# Nanobody mutations against a RiboL-PSP-HEPN domain protein

The target is a RiboL-PSP-HEPN domain-containing protein from Rhodobacterales.

Target sequence: MAASIITNVDIYQQIAEEAFESMEEAFKAIRRRRPDGGGWIFALDPTNRSFKFALVYIAFSGMWLEAKLHLTISERFGKRVAKDIDRKDYEAKLELLGFLDADLRANLEYFRGLRREIMHEKAFLDSGKIRYAQDEAHKVKSLMKELMRRFEATEERSK

Starting nanobody, numbered sequentially: QVQLQESGGGLVAAGGSLRLSCAASGNTFGINTMGWYRQAPGKERELVASILLSGSAYYADSVKGRFTISRDNAKNTVYLAMASLKPEDTAVYYCAAGTKYTPSGPRLAPEEYDYWGQGTQVTVSS

Predicted complex (target, then binder):
């Protein structure tokens, strides 16, 4: 088998996962053990490396989800259905796949707002969410883990 | 809805150690801050320690150097390692979780936490 990338789905996921790991490594590199043994303090990072990787993770998690939804719908329902639904939001696509619930809908609305904020604003001055990008990346990771679990369950059922 | 379950309390001699755990269940997606409060009989509930998803933490002055808060985001669980325990640490310890941030990081007022556990008793004997 050739060592090639089958779809952009795999690439986007790899970019996101590598960014998350780099975010964590950069975040750990700026913390130091408190002299009194009482935990960790965080040094200022003038390069903002951890913050930059958090933004990459959030952006490419969204790109992964869009590509994964398109691929999954195309495989289950055909290319015409995938094309017809392409401009619909995540919720419509997940509803078609049969695993949207109220909690996932709310979490996806949150995630969509977060991605829009990253794309449209200099978040450092006016937006509350972007100031905590590393914390937001952890939320996105939980959401992506749940989505991957649901995609895997759906794929097993299709066999 | 989120439910919080504490464990790990008990009786310990002064100078000893305990480790408290708090597991969150339900829809935990929106939880940003988790923390520990304590309340001794006849006293007001006071913040002990709190922590964000990123690991940024706050400690009350009375416990700095002796207590360590940590969290396992995959398990939605927060821990409080308590060392060099004193009789003054005797209290019911409550887990709390909230969806808000503040400008000062993980430090939230009690009314800003959305969810509270039932509490676990810690008794430090002299």
């Amino acid at each position: 088998m050739a060592a090639s990338i089958i779809t952009n789905v795999d690439i986007y996921q790899q970019i996101a996962e590598e960014a998350f790991e780099s975010m964590e490594e950069a975040f750990k590199a700026i913390r130091r053990r408190r002299p009194d043994g009482g935990g960790w303090i965080f040094a200022l990072d003038p390069t903002n490396r951890s913050f930059k990787f958090a933004l990459v993770y959030i952006a490419f998690s969204g790109m992964w989800l869009e590509a994964k939804l398109h691929l999954t719908i195309s495989e289950r329902f055909g290319k015409r259905v995938a094309k017809d639904i392409d401009r619909k939001d995540y919720e419509a696509k997940l509803e078609l796949l049969g695993f949207l619930d109220a909690d996932l809908r709310a979490n996806l609305e949150y995630f969509r707002g977060l991605r829009r904020e990253i794309m449209h604003e200099k978040a450092f001055l006016d937006s509350g969410k972007i100031r905590y990008a590393q914390d937001e990346a952890h939320k996105v990771k939980s959401l992506m883990k749940e989505l991957m679990r649901r995609f895997e369950a759906t794929e097993e059922r299709s066999k | 809805q989120v439910q919080l379950q504490e464990s790990g309390g008990g009786l310990v001699a002064a100078g000893g150690s305990l480790r408290l755990s708090c597991a969150a269940s339900g829809n935990t997606f929106g939880i940003n801050t988790m923390g520990w409060y304590r309340q001794a009989p006849g006293k007001e509930r006071e913040l002990v320690a709190s922590i964000l998803l990123s690991g940024s933490a706050y400690y009350a002055d009375s416990v700095k150097g002796r207590f360590t808060i940590s969290r396992d985001n995959a398990k939605n669980t927060v821990y409080l390692a308590m060392a060099s325990l004193k009789p003054e640490d005797t209290a019911v310890y409550y887990c709390a979780a909230g969806t808000k941030y503040t400008p000062s990081g993980p430090r939230l007022a009690p009314e800003e936490y959305d969810y509270w556990g039932q509490g676990t008793q810690v008794t430090v004997s002299s």

All structures and effects on binding come from structure prediction and are presumably reasonable estimates, but none has been measured.

## Trial 1: T102F+P103E

The starting nanobody is the current lead. In its CDR3, the backbone of T102 hydrogen-bonds to target Y132, which P103 only grazes. The pair of mutations is predicted to be harmful. The variant has no reliable pose, so whether the added bulk or the negative charge is responsible remains open.

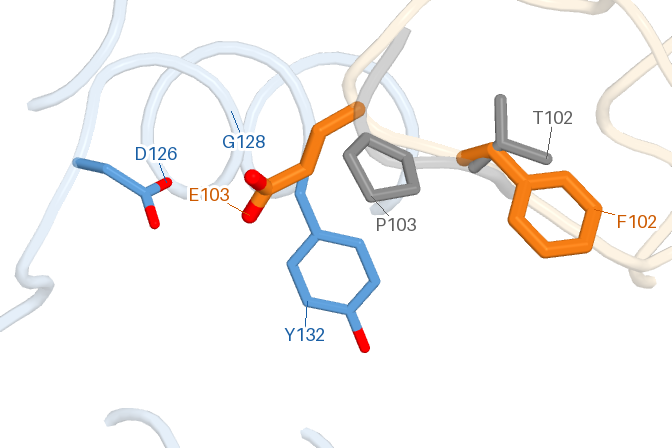
T102F+P103E near target D126, G128 and Y132, with old side chains gray, new ones orange and target residues blue. These views use one predicted model apiece and draw its polar contacts as dashes; some don't hold up in repeat predictions, and the text doesn't count them.

## Trial 2: L53F+G55V+Y59Q

In CDR2, L53 lies against target D135, H138 and K139 and bonds to D135 through its backbone. G55 and Y59 skim target F42 and R34, respectively. This set is predicted to impair binding, and its placement is uncertain. Larger residues at 53 and 55 may disturb how the loop sits.

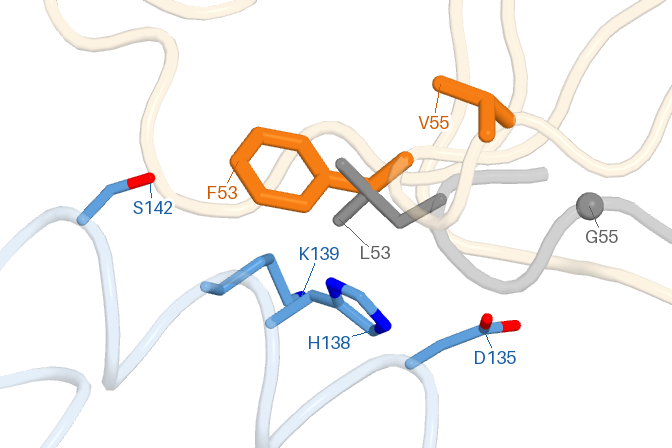
L53F and G55V beside target D135, H138, K139 and S142.

## Trial 3: F29L+S54T

F29 in CDR1 rests on target N107, Y110, K139 and L143. S54 in CDR2 touches target F27 and hydrogen-bonds to D135 through both side chain and backbone. Though conservative, the mutations are predicted to be damaging, and no dependable pose emerges. Leucine may cover less surface than the ring, or threonine's methyl may crowd D135.

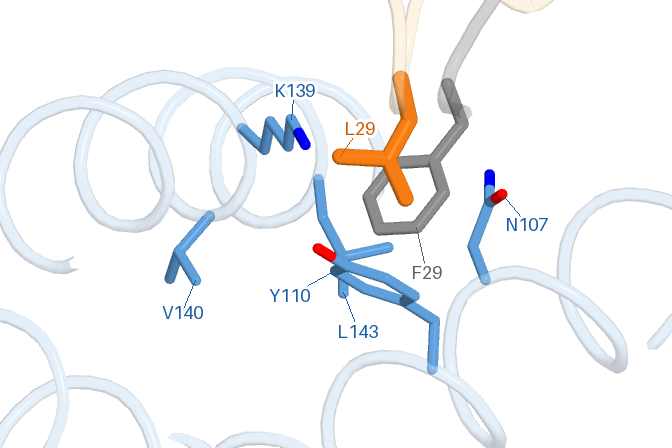
F29L among target N107, Y110, K139, V140 and L143.

## Trial 4: F29Q+L52R+S54R

Binder F29 occupies its partly hydrophobic patch, while L52 and S54 both contact target D135. The combination is predicted to be harmful, leaving the pose unresolved. Arginines might seem to suit an aspartate, but they may be too long here, and glutamine also removes an aromatic contact.

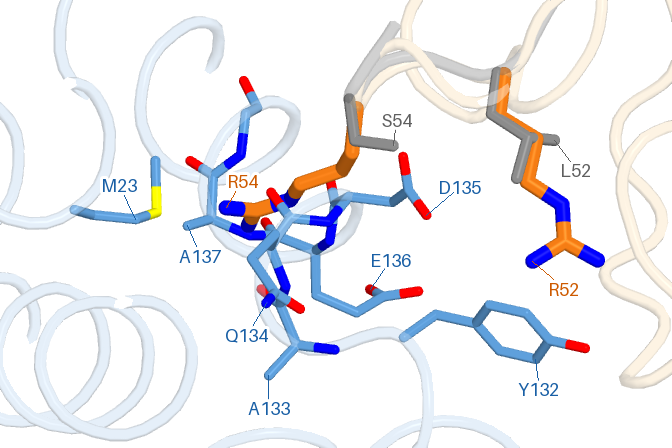
L52R and S54R, overlaid on the earlier pose, near target M23 and Y132 to H138.

## Trial 5: G30I+N32F+Y101F

In CDR1, G30 brushes target K139 and N32 hydrogen-bonds to it. Y101 in CDR3 leans on target Y132 and D135 and hydrogen-bonds to E136. These hydrophobic replacements are predicted to impair binding. The variant cannot be placed reliably, perhaps because it removes polar groups facing charged residues.

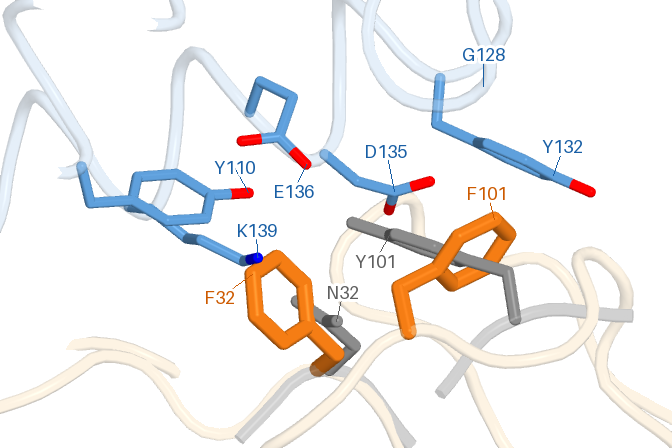
N32F and Y101F, overlaid on the earlier pose, near target Y110, Y132, E136 and K139.

## Trial 6: S54G+S56N+Y101F

Binder S54 and Y101 hydrogen-bond to target D135 and E136, respectively, and S56 lightly touches target F27 and F42. Together, the mutations are predicted to be damaging, with no trustworthy pose. Losing both hydroxyls that face the acidic pair is a plausible cause.

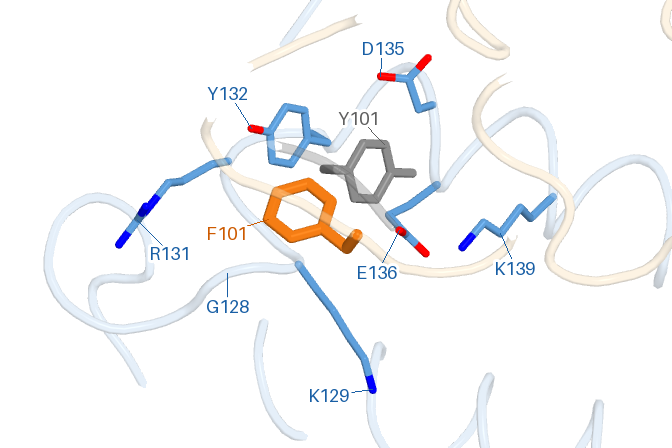
Y101F, overlaid on the earlier pose, near target Y132, D135, E136 and K139.

## Trial 7: Y101R+T102I

Both binder residues meet target Y132, Y101 by packing and T102 through a backbone hydrogen bond. Replacing them is predicted to be harmful. The pose is uncertain, and the nearby target acids D135 and E136 apparently do not suffice to favor this arginine-bearing loop.

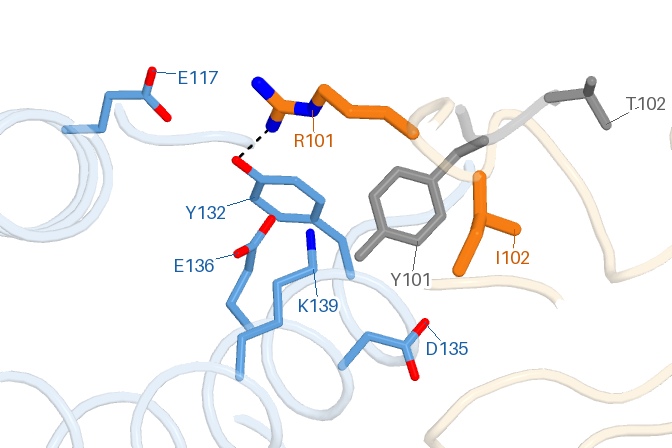
Y101R+T102I near target E117, Y132, D135, E136 and K139.

## Trial 8: N32P+S56I+P103R

Binder N32 hydrogen-bonds to target K139, while S56 sits at the edge of target F27 and F42, and P103 at the edge of Y132. The three mutations are predicted to improve binding greatly, and the variant becomes the current lead.

R103 forms a salt bridge with target E117, lies along Y110 and L114, and hydrogen-bonds to Y110 and the K129 backbone. I56 nestles against target F27 and Y132, and P32 against K139. The pose also shifts. Binder F29 leaves target Y110 and K139 and gains D103, L104 and E146, while binder N27 loses D103 and Y101 moves onto N107, Y110 and K139. Turning two marginal contacts into a charge pair and a hydrophobic fit probably contributes, although no mutation is isolated.

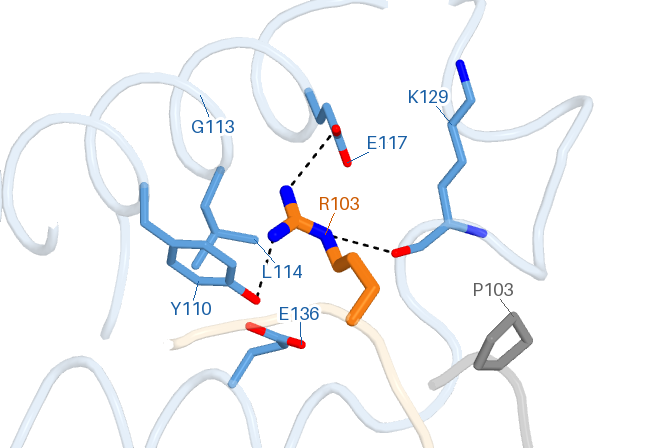
P103R near target Y110, L114, E117 and K129, with the earlier binder overlaid on the variant's pose.

## Trial 9: S54E+I56R

In the current lead, S54 hydrogen-bonds to target D135 and touches H138, and I56 rests on target F27 and Y132. Introducing the two charges is predicted to be highly damaging. E54 gains a backbone bond to target R31 but loses the bonds to D135, now a close neighbor of like charge. R56 moves to target F42 and the R131 backbone. Repulsion and the lost hydrophobic fit likely outweigh the new contacts.

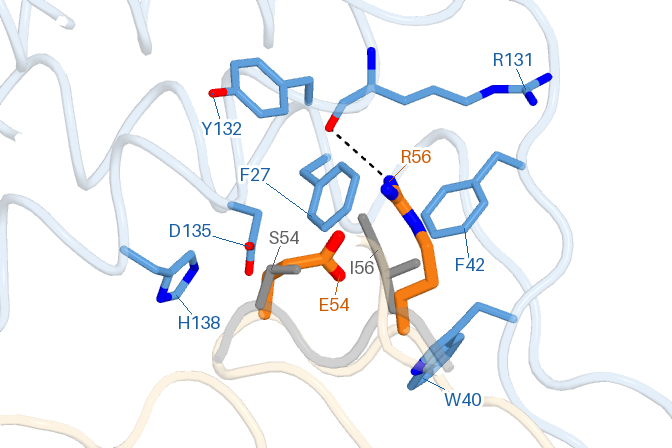
S54E+I56R among target F27, F42, R131, Y132, D135 and H138.

## Trial 10: F29V+S54T+R103K

Binder F29 covers target D103, L104, L143 and E146, S54 bonds to target D135, and R103 pairs with target E117. The mutations are predicted to impair binding severely, and the pose becomes unreliable. Valine is much smaller than phenylalanine, threonine adds a branch, and lysine lacks arginine's broad hydrogen-bonding group, so any of them could contribute.

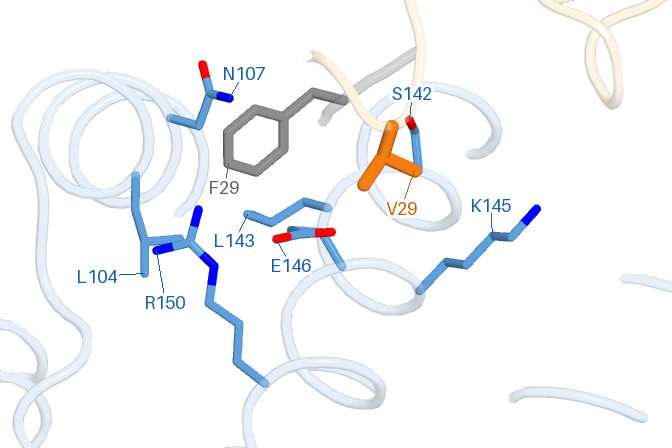
F29V, overlaid on the earlier pose, near target L104, L143 and E146.

## Trial 11: L53V+S54N+Y59F

Binder L53 lies against target H138 and K139 and, like S54, hydrogen-bonds to D135. Y59 touches target G38 and bonds to its backbone. This set is predicted to be very harmful. No firm pose is available to explain why, though altering both residues that hold D135 is a possible cause.

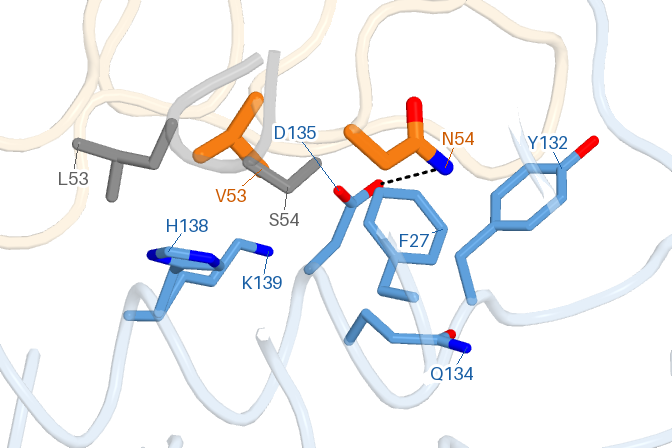
L53V and S54N near target Q134, D135, H138 and K139.

## Trial 12: L53V+Y101A

Binder L53 and Y101 both contact target K139, and Y101 also bonds to its backbone and covers N107 and Y110. Shortening both is predicted to be severely damaging. The variant has no dependable pose, plausibly because it strips away packing around K139.

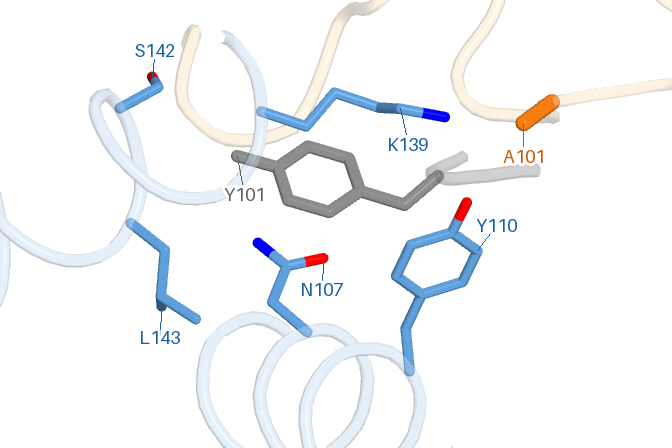
Y101A, overlaid on the earlier pose, near target N107, Y110, K139, S142 and L143.

## Trial 13: F29Y+Y101F+R103L

Binder F29 rests on the patch around target L104 and L143, Y101 bonds to the target K139 backbone, and R103 pairs with target E117. The combination is predicted to impair binding sharply. Y29 keeps only target L143 and E146, F101 retains its packing without the hydrogen bond, and L103 merely grazes target Y110 and E136. The lost salt bridge is a likely contributor.

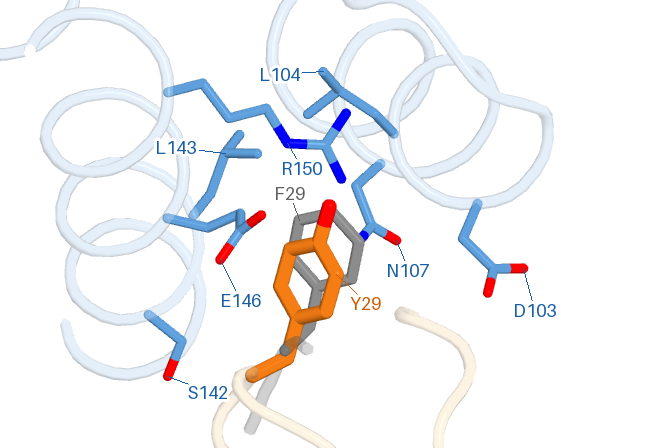
F29Y among target D103, L104, L143 and E146.

## Trial 14: G30Y+S54N+Y101R

The backbone of binder G30 hydrogen-bonds to target S142, S54 holds target D135, and Y101 lies on target N107, Y110 and K139. These mutations are predicted to be very harmful, and placement is uncertain. Tyrosine may not fit where the backbone approaches so closely, and arginine may be unwelcome beside K139.

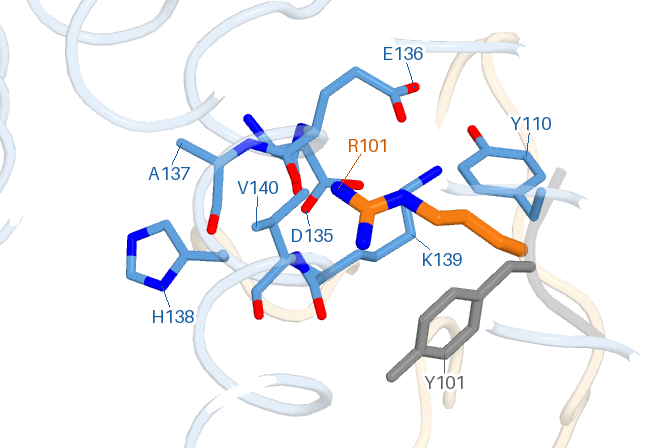
Y101R, overlaid on the earlier pose, near target Y110 and D135 to V140.

## Trial 15: F29R+R103H

Binder F29 contacts target leucines L104 and L143, and R103 reaches target E117. Changing both is predicted to be highly damaging, with no credible pose. Arginine probably suits the leucines poorly despite the neighboring acids, and the shorter, mostly neutral histidine is unlikely to keep the salt bridge.

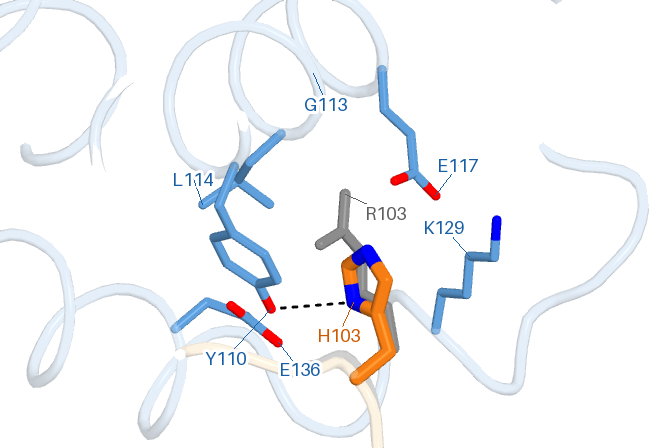
R103H near target Y110, L114, E117 and K129.

## Trial 16: F29Y+L53I+T102E

Binder F29 sits on its leucine patch, L53 touches target H138 and K139, and the T102 backbone bonds to target Y110 and K139. The set is predicted to impair binding. Y29 loses target D103, I53 contacts D135 and H138 without the backbone bond, and E102 only rests on Y110. Binder Y101 and S104 gain bonds to target K139, but these apparently do not compensate.

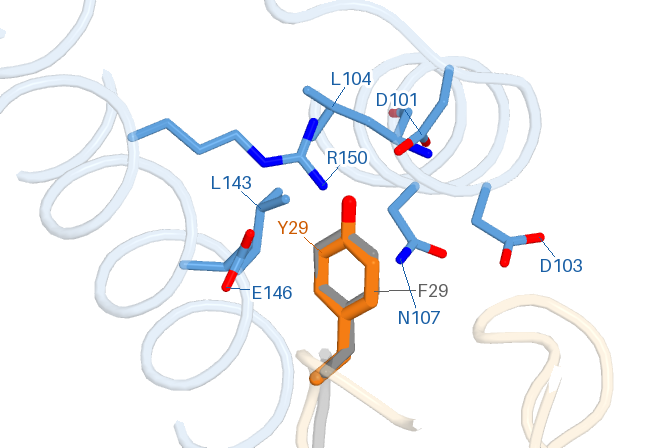
F29Y near target D103, L104, L143, E146 and R150.

## Trial 17: T28N+S54N

T28 in CDR1 leans on target E146, and binder S54 bonds to target D135. The two asparagines are predicted to be very harmful, leaving no reliable pose. Every variant that replaces S54 fares worse, which suggests that its small hydroxyl side chain suits D135, although it is never mutated alone.

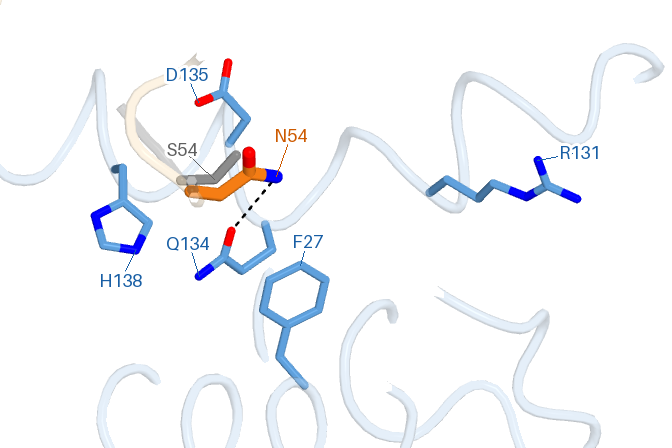
S54N near target F27, Q134, D135 and H138.

## Trial 18: Y59F+E112D

Binder Y59 touches target G38 and bonds to its backbone, while E112 in CDR3 has no stable target contact. The pair is predicted to be advantageous, and the variant becomes the current lead.

Neither new residue contacts the target steadily. Binder Y58 gains a hydrogen bond to target Y132, S104 packs against Y132, and Y101 switches its bond from the target K139 backbone to S142. Binder T102 and R103 lose their bonds to target Y110. Any benefit seems indirect, and the contacts do not clearly explain it.

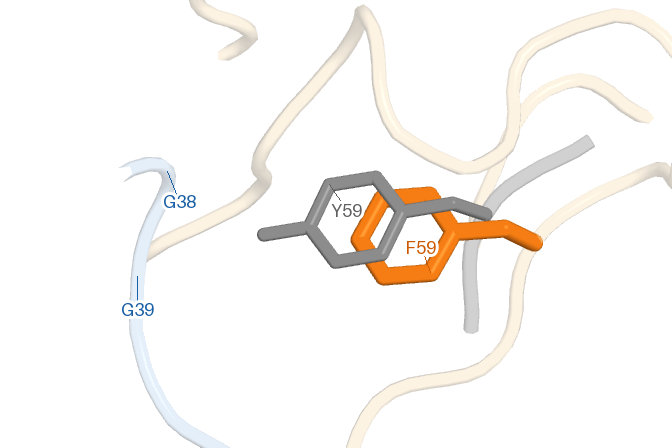
Y59F beside target G38 and G39.

## Resulting design

The best design carries N32P+S56I+Y59F+P103R+E112D. Its interface is modelled with confidence, and it is predicted to bind far better than the starting nanobody.

Final sequence: QVQLQESGGGLVAAGGSLRLSCAASGNTFGIPTMGWYRQAPGKERELVASILLSGIAYFADSVKGRFTISRDNAKNTVYLAMASLKPEDTAVYYCAAGTKYTRSGPRLAPEDYDYWGQGTQVTVSS

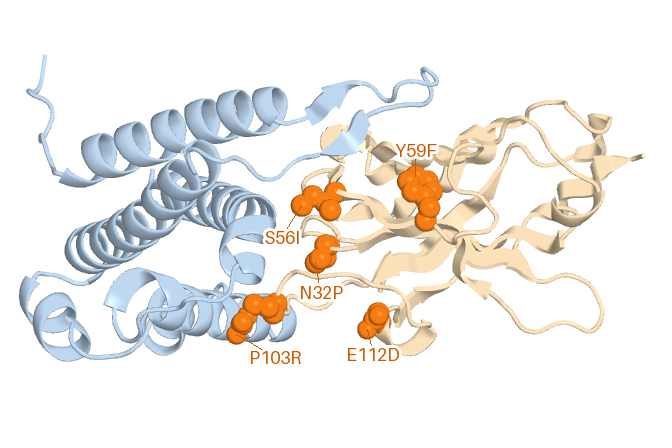
The final complex, with the target pale blue, the binder pale orange and side chains that differ from the start as orange spheres.

## What the target wants from a binder

The predictions favor a binder anchored on the target helix from Y132 to E146, though combined mutations make single-position preferences inferences. Target D135 favors small hydrogen-bonding partners, supplied by binder S54, S104 and the L53 backbone. Around target H138 and K139, packing comes from binder L53, P32 and Y101, while G30 and Y101 bond to target S142.

On the flanks, the predictions favor phenylalanine at binder position 29 against target L104 and L143, a hydrophobic isoleucine at 56 against target F27 and Y132, and arginine at 103 to reach target E117. The hydrogen bonds to target Y110 and G38 appear dispensable.

The predictions disfavor replacing binder S54, particularly with an acid next to target D135. They also disfavor sets that shrink or add polarity to F29, exchange L53 or Y101 even for similar residues, or put lysine, histidine or leucine in place of R103.